The starting design is an antibody Fv set against a YdeI/OmpD-associated family protein from Alphaproteobacteria, possibly a single domain of it. All structures and binding effects here are computed predictions, not laboratory measurements.

Target: MSYFPYRFEGEIVHHDVGSETYAYTVVFLPGELAQKLPLKTYPRLRVSGEIGEHPFEAALTPVRGCWYILLSRKMLRTLGSGVGDIVEVCFDIADQDAVNVPKALQEALSANRKMDRLWKAQTAGKQRGLAYRVASAKTLATQNKRISEVFGILSGKLDMRGKPVD

Starting design: VH: QVQLVQSGAEVKKPGSSVKVSCKASGYTLTSSSMNWVRQAPGQGLEWMGWIFLVGGYIYYNPKFKGRVTITADKSTSTAYMELSSLRSEDTAVYYCARSQLDVGLYYWGQGTTVTVSS VL: DIVMTQSPDSLAVSLGERATINCRSSQSLDDFFGDIFLEWYQQKPGQPPKLLIYKASNRFSGVPDRFSGSGSGTDFTLTISSLQAEDVAVYYCFHSYSSLTTFGGGTKVEIK

This is the structural model for those sequences.
Amino acid sequence: MSYFPYRFEGEIVHHDVGSETYAYTVVFLPGELAQKLPLKTYPRLRVSGEIGEHPFEAALTPVRGCWYILLSRKMLRTLGSGVGDIVEVCFDIADQDAVNVPKALQEALSANRKMDRLWKAQTAGKQRGLAYRVASAKTLATQNKRISEVFGILSGKLDMRGKPVD
Amino acid sequence: QVQLVQSGAEVKKPGSSVKVSCKASGYTLTSSSMNWVRQAPGQGLEWMGWIFLVGGYIYYNPKFKGRVTITADKSTSTAYMELSSLRSEDTAVYYCARSQLDVGLYYWGQGTTVTVSS
Amino acid sequence: DIVMTQSPDSLAVSLGERATINCRSSQSLDDFFGDIFLEWYQQKPGQPPKLLIYKASNRFSGVPDRFSGSGSGTDFTLTISSLQAEDVAVYYCFHSYSSLTTFGGGTKVEIK
């Protein structure tokens, strides 16, 4: 039995984002549960827990006064689930300031005082996004490319998509 | 293909209620939100509220102070809007409109004329 | 509540000329992901409204290329690059940013 104070069952659905070719796969947080959470203070509340007994971390994503949890392709494969299936979600409020920085990114920042200063000036949310860009790399070559992109973003030479700012 | 067919025109006395229906075909009501929008003669569009059954979300324009009730019947794929304590200024065409939450109101019903007169 | 203010209330434009409609919101319509929850609707007499533009700048399926949307934050523009006779209508902006959404007051476009 987990010690997660919040739990619900939700249907996996598509959330159409205006693309004719794809939509997000999500589970909507029940409105009654949303009222019990500090969503006015943290509109993108970080949570951690389990979906179908598998660990997860996410932000509750707002849209028009509703909130959802985005399900990655990896999570869907792990669950063996898809659109139309019901999943159980259990969670607690996570540390809103916590950032898991990959070791390689930590080492690169430690070796470059200017980039480390720029890194520390970012919000936790932005640090998390940049850290994930590096953490999601599957090869060492890709990891090194992503670290270079993070430095470009921090310095203002690249936008958040990794494209040159002009 | 998606169609939204609304109930017919109504003539009502002040103080009464009206319930307008909107039957959806080509999709289930639980897969998208249903909005209600009205338009008084010669006036602009006024949003009244919406329902999104996934997660149990229902929101109302507070301008109506609880006179509006929006419901849905999954078995008939029909949404309803009920407006109580009718006044002459509630004379309008009432539309239902389907949306995804962040794409907009892209399918509209034909409209239902409600006339409130003494 | 987010207030939506359109200008002008009406405008007359010669066939083939450019029509420009402005909309201002009382607060930013940008979200964290950089999406902009501003929509434009066209309504011809006796018809329901039709969606033209969503997320400030994306044309909905089947909308002619002469319609374009621009803007971010609190200031938005709908442009009809070459007005056609069938474009005579009332145009509304609308925000889908929050659970309590509103339309602008509308802009009537006529042939000069």

Binder residues carry H: (heavy chain) or L: (light chain), target residues have no prefix, and numbering is sequential along each chain.

In CDR-H2, H:W50 lies against R64 and C66, H:F52 and H:V54 cover F28, and H:Y57 hydrogen-bonds to the backbones of L29 and W67. CDR-H3 meets D16 and V17, and sets H:L101 against F28, V63 and C66. From the light chain, L:F32 and L:F33 rest on R44. Each round modifies the template, meaning the best design so far.

## Round 1

Q: What does H:G55→L do in CDR-H2?

A: Predicted affinity falls. The glycine makes a backbone-to-backbone hydrogen bond with G31, whereas the leucine variant cannot be placed reliably. This turn may have little room for a side chain, or may need glycine's flexibility.

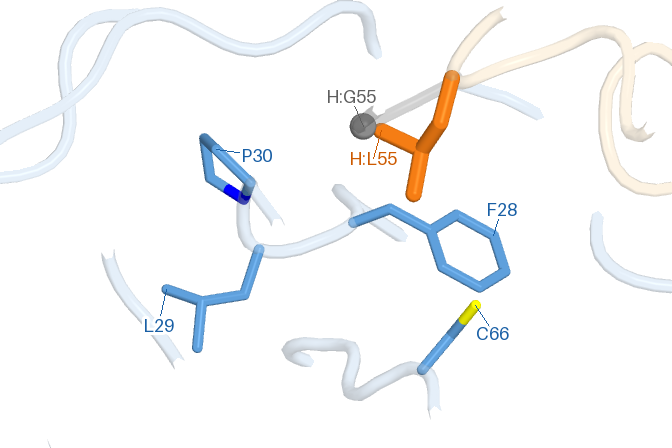
H:G55→L near F28, L29, P30 and C66, with the old side chain gray, the new one orange and target residues blue. Each close-up shows one of several predicted models, with close polar atoms joined by dashes; the text goes by what most predictions agree on, which may be fewer bonds.

## Round 2

Q: How does H:W50→E + L:F32→W fare?

A: Predicted binding is much weaker. In the template, H:W50 covers R64 and C66 while L:F32 leans on R44. The variant has no dependable pose. Losing the broad indole surface is a plausible cause, but the extra bulk at L:32 could also contribute.

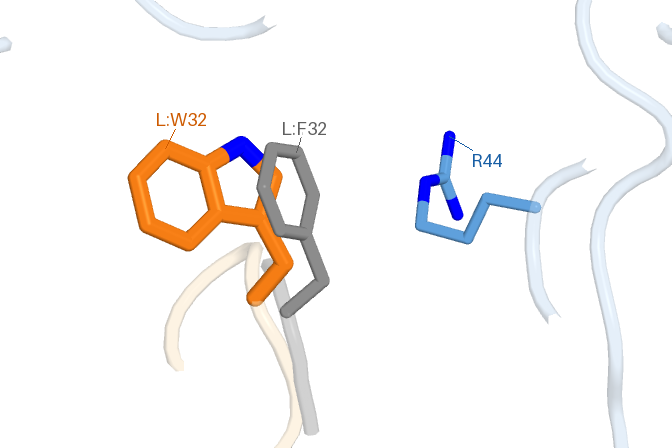
L:F32→W beside R44, with the variant overlaid on the earlier design's pose.

## Round 3

Q: What follows from L:S99→E in CDR-L3?

A: Predicted affinity is essentially unchanged, and the template stays. Serine only grazes R64 and G65. Glutamate rests against G65 but forms no salt bridge with R64, so its charge seems to add little.

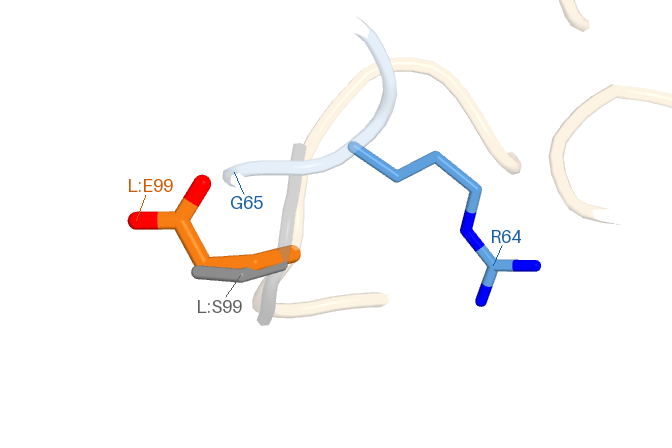
L:S99→E beside R64 and G65.

## Round 4

Q: What is the effect of H:D102→N + L:F33→D?

A: Predicted affinity rises, and both substitutions enter the template. H:N102 keeps the contact with V17 and adds a hydrogen bond to the backbone of D16. Its amide can donate hydrogen bonds and avoids putting a negative charge near that acidic residue. L:D33 trades phenylalanine's packing against R44 and T61 for a salt bridge with R44. Either substitution, or both, could supply the gain.

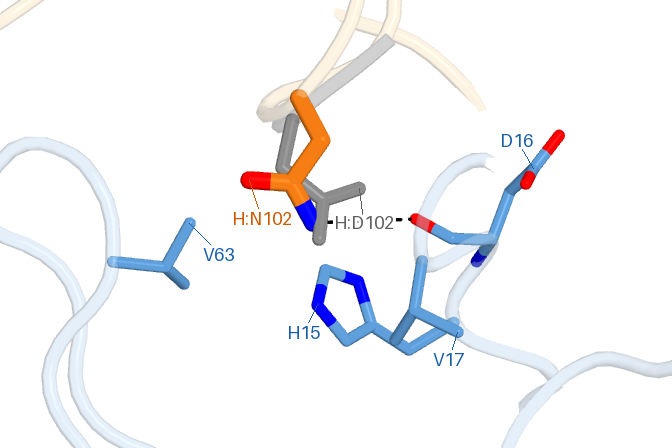
H:D102→N among H15, D16, V17 and V63.

## Round 5

Q: What happens with H:Y57→D in CDR-H2?

A: Predicted affinity falls sharply. The tyrosine hydrogen-bonds to the backbones of L29 and W67 and nestles against L29, P30, G31, G65 and C66. With aspartate, no trustworthy pose emerges. A short, charged side chain probably cannot fill that space or reach those partners.

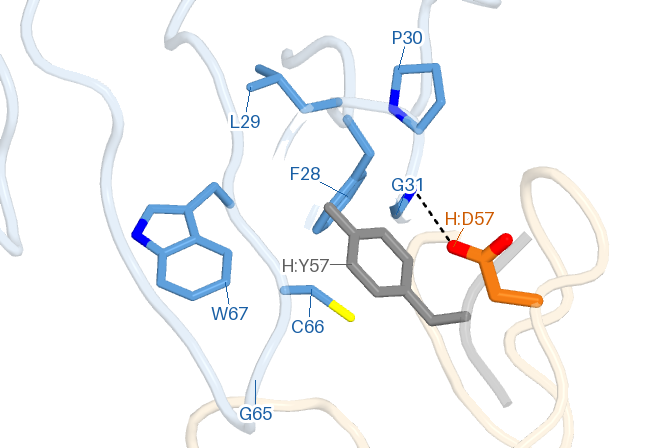
H:Y57→D with the F28–G31 and G65–W67 stretches.

## Round 6

Q: How does H:Y57→F + L:D33→Y compare with the template?

A: It comes out far behind in the prediction, and its placement is uncertain. Phenylalanine keeps the ring but lacks the hydroxyl that bonds to L29 and W67, while tyrosine at L:33 cannot reproduce the salt bridge with R44. The two likely costs cannot be separated.

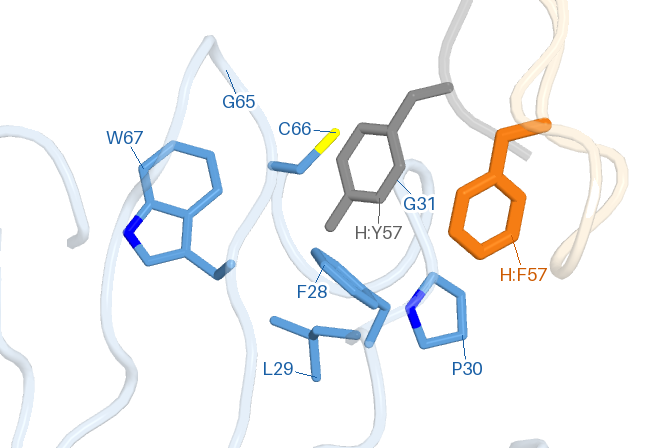
H:Y57→F near L29, P30, G31, C66 and W67.

## Round 7

Q: What does H:F52→L change?

A: Predicted binding is stronger, and the substitution is carried forward. Phenylalanine touches F28, whereas leucine touches both F28 and C66. Elsewhere, H:S31 gains hydrogen bonds with H14 and H15, while R64 loses a salt bridge to L:E39 and a hydrogen bond to L:S96. The smaller, branched side chain may let the heavy chain settle closer.

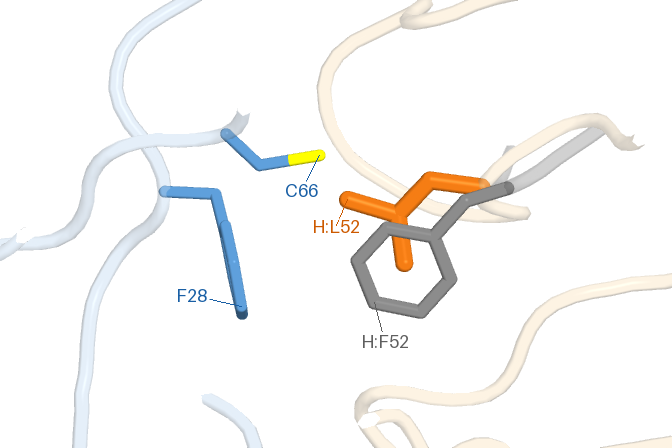
H:F52→L beside F28 and C66.

## Round 8

Q: What comes of L:S96→L in CDR-L3?

A: Predicted affinity is higher, making this the new template. Both residues hydrogen-bond to R64 through their own backbone, but leucine also packs against it. Arginine has a long hydrocarbon stem, and covering it probably helps.

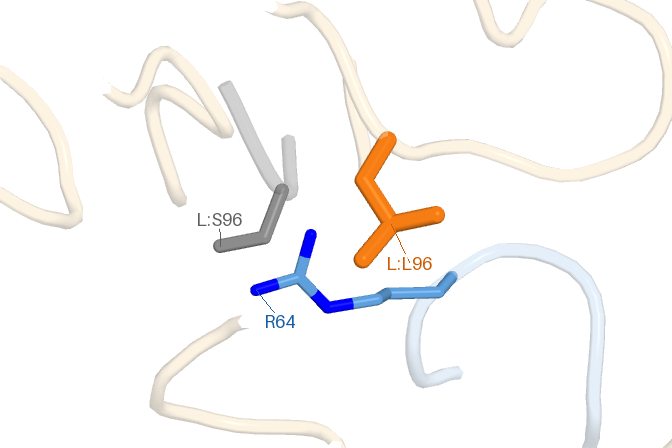
L:S96→L beside R64.

## Round 9

Q: How does H:L29→F + H:G104→A perform?

A: Predicted binding is weaker. H:L29 pairs its backbone with that of H14 and touches V83. Phenylalanine keeps neither contact, and H:S31 loses its hydrogen bonds to H14 and H15 and its contact with F28. H:G104 only brushes R64, and alanine has no lasting contact. New packing of H:N102 against V63 and R64 apparently does not compensate.

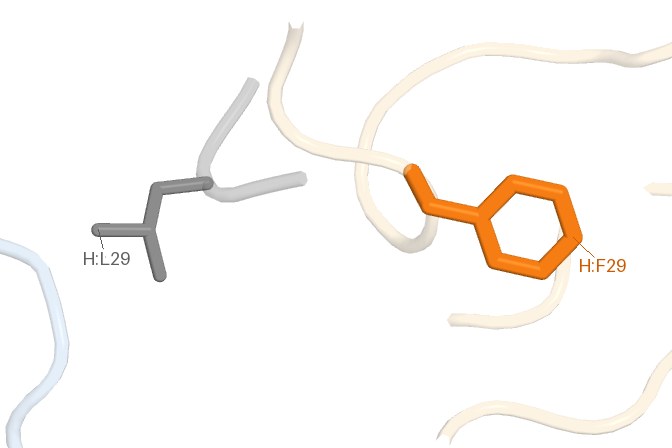
H:L29→F, with the old binder overlaid on the new pose.

## Round 10

Q: What is the result of H:G55→N?

A: Predicted affinity is lower. In this template the glycine has no persistent target contact. Asparagine merely skims F28, L29 and P30, while H:Y57 loses its packing with L29 and P30, and H:Y59 with G65. Together with round 1, this suggests that a side chain here disturbs how the loop sits.

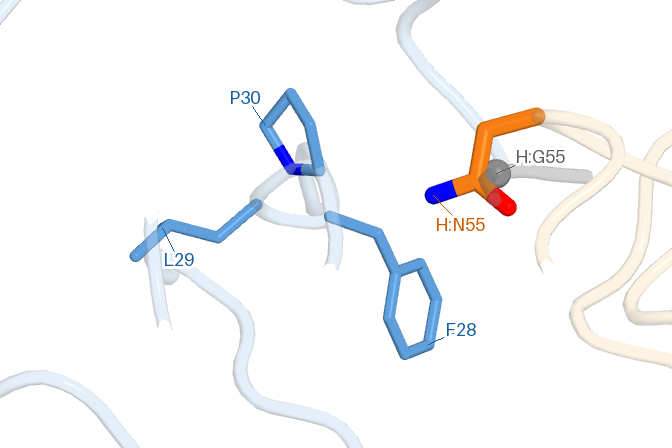
H:G55→N near F28, L29 and P30.

## Round 11

Q: What does H:L29→F do on its own?

A: Predicted affinity falls steeply. The contacts with H14 and V83 vanish again, as do the H:S31 hydrogen bonds and its contact with F28. The bulky phenyl ring appears to pull CDR-H1 away from the target's strand. The milder loss in round 9 suggests that H:G104→A partly cushions this substitution.

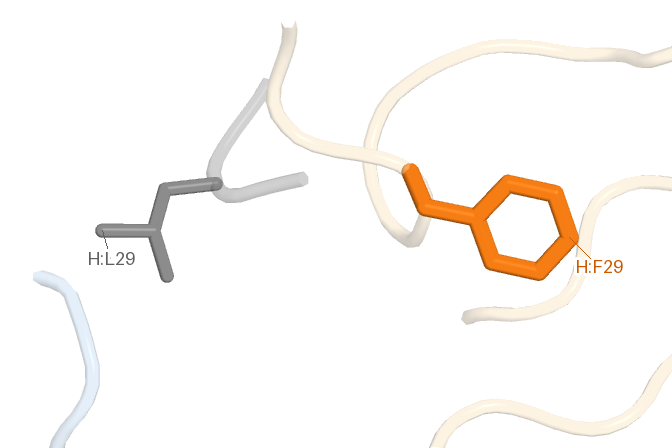
H:L29→F as a single substitution, with the old binder superimposed on the new pose.

## Round 12

Q: How does L:T101→E in CDR-L3 turn out?

A: It comes out behind in the prediction. Threonine makes no stable contact, while glutamate forms a salt bridge with R64, and H:S99 and H:Q100 gain hydrogen bonds. However, H:L29 lets go of H14 and V83, and H:S31 loses its backbone bond to H14. Those CDR-H1 contacts seem to be worth more than the new ones.

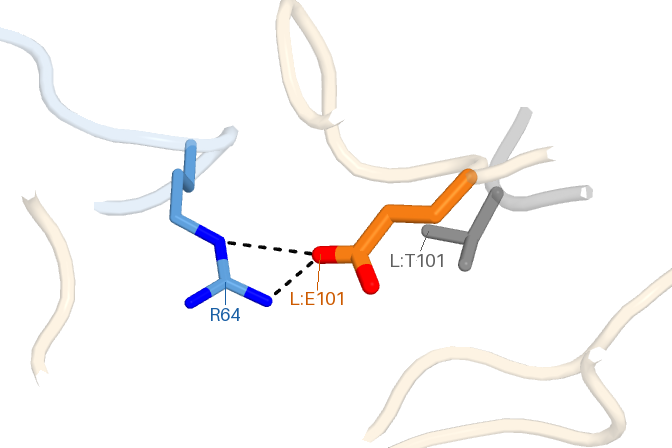
L:T101→E beside R64.

## Round 13

Q: What follows from H:N102→G in CDR-H3?

A: Predicted binding is weaker. Asparagine hydrogen-bonds to H15 and the D16 backbone and lies against V17, whereas glycine scarcely reaches H15 and D16. H:L29 also loses H14 and V83. Although H:L101 gains contact with C66 and L:D33 regains a salt bridge with R44, the amide appears to be the more useful anchor.

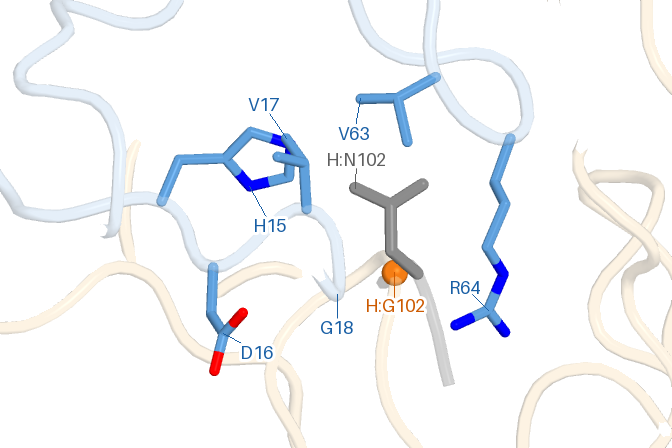
H:N102→G with the H15–G18 stretch, V63 and R64.

## Round 14

Q: What is the effect of L:L96→Q?

A: Predicted affinity holds about level, and the template keeps leucine. Glutamine preserves both the backbone hydrogen bond and the packing with R64, though H:Y59 no longer packs against G65. Reaching the arginine probably matters more here than being strictly hydrophobic.

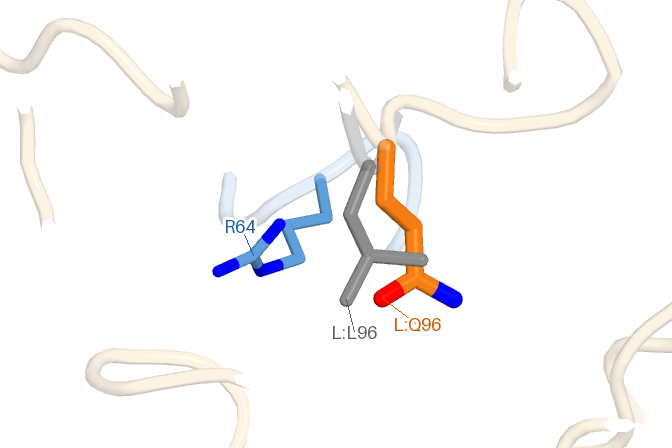
L:L96→Q beside R64.

## Round 15

Q: How does H:L29→H + L:S61→Y fare?

A: It comes out roughly even in the prediction and is not carried forward. Histidine retains leucine's contacts with H14 and V83, adds a hydrogen bond to E11 and touches G84. H:S31 gains another bond to H14. L:61 goes from no sustained contact to a glancing one with E20. Position H:29 thus seems to accept a ring smaller and more polar than phenylalanine's. The contacts do not explain why the additions bring no gain.

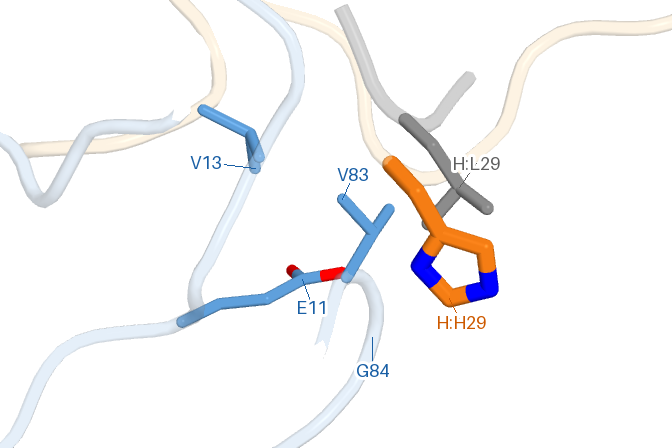
H:L29→H among E11, V13, V83 and G84.

## The resulting design

The best design is the template from round 8, carrying H:F52→L + H:D102→N + L:F33→D + L:S96→L. Its predicted binding is much stronger than that of the starting design, and its interface is modelled with moderate confidence.

Final design: VH: QVQLVQSGAEVKKPGSSVKVSCKASGYTLTSSSMNWVRQAPGQGLEWMGWILLVGGYIYYNPKFKGRVTITADKSTSTAYMELSSLRSEDTAVYYCARSQLNVGLYYWGQGTTVTVSS VL: DIVMTQSPDSLAVSLGERATINCRSSQSLDDFDGDIFLEWYQQKPGQPPKLLIYKASNRFSGVPDRFSGSGSGTDFTLTISSLQAEDVAVYYCFHLYSSLTTFGGGTKVEIK

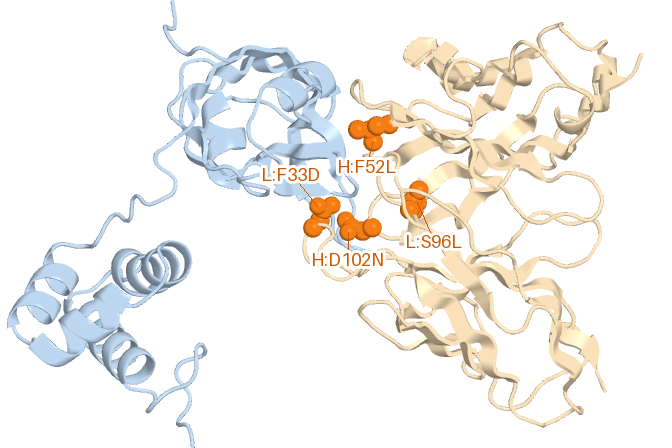
The whole final complex, with the target pale blue, the binder pale orange and side chains that differ from the start as orange spheres.

The predictions favor hydrophobic cover for F28, V63 and C66 from H:W50, H:L52 and H:L101, with leucine preferred to phenylalanine at H:52. Beside this patch, tyrosine at H:57 supplies both a ring for packing and a hydroxyl for the target's backbone. Along H14–V17, they favor backbone pairing by H:S31 and by leucine or histidine at H:29, plus a neutral amide at H:102.

R64 is best met by a side chain at L:96 long enough to lie against it, such as leucine or glutamine, with L:E39 providing the opposite charge. Aspartate at L:33 suits the region around R44, although it is only tested in paired substitutions, and in the final model it bonds to R44 through its backbone rather than by a salt bridge.

The predictions disfavor replacing glycine at H:55, putting phenylalanine at H:29, shortening H:Y57 or H:N102, and gaining a salt bridge at the expense of the CDR-H1 contacts.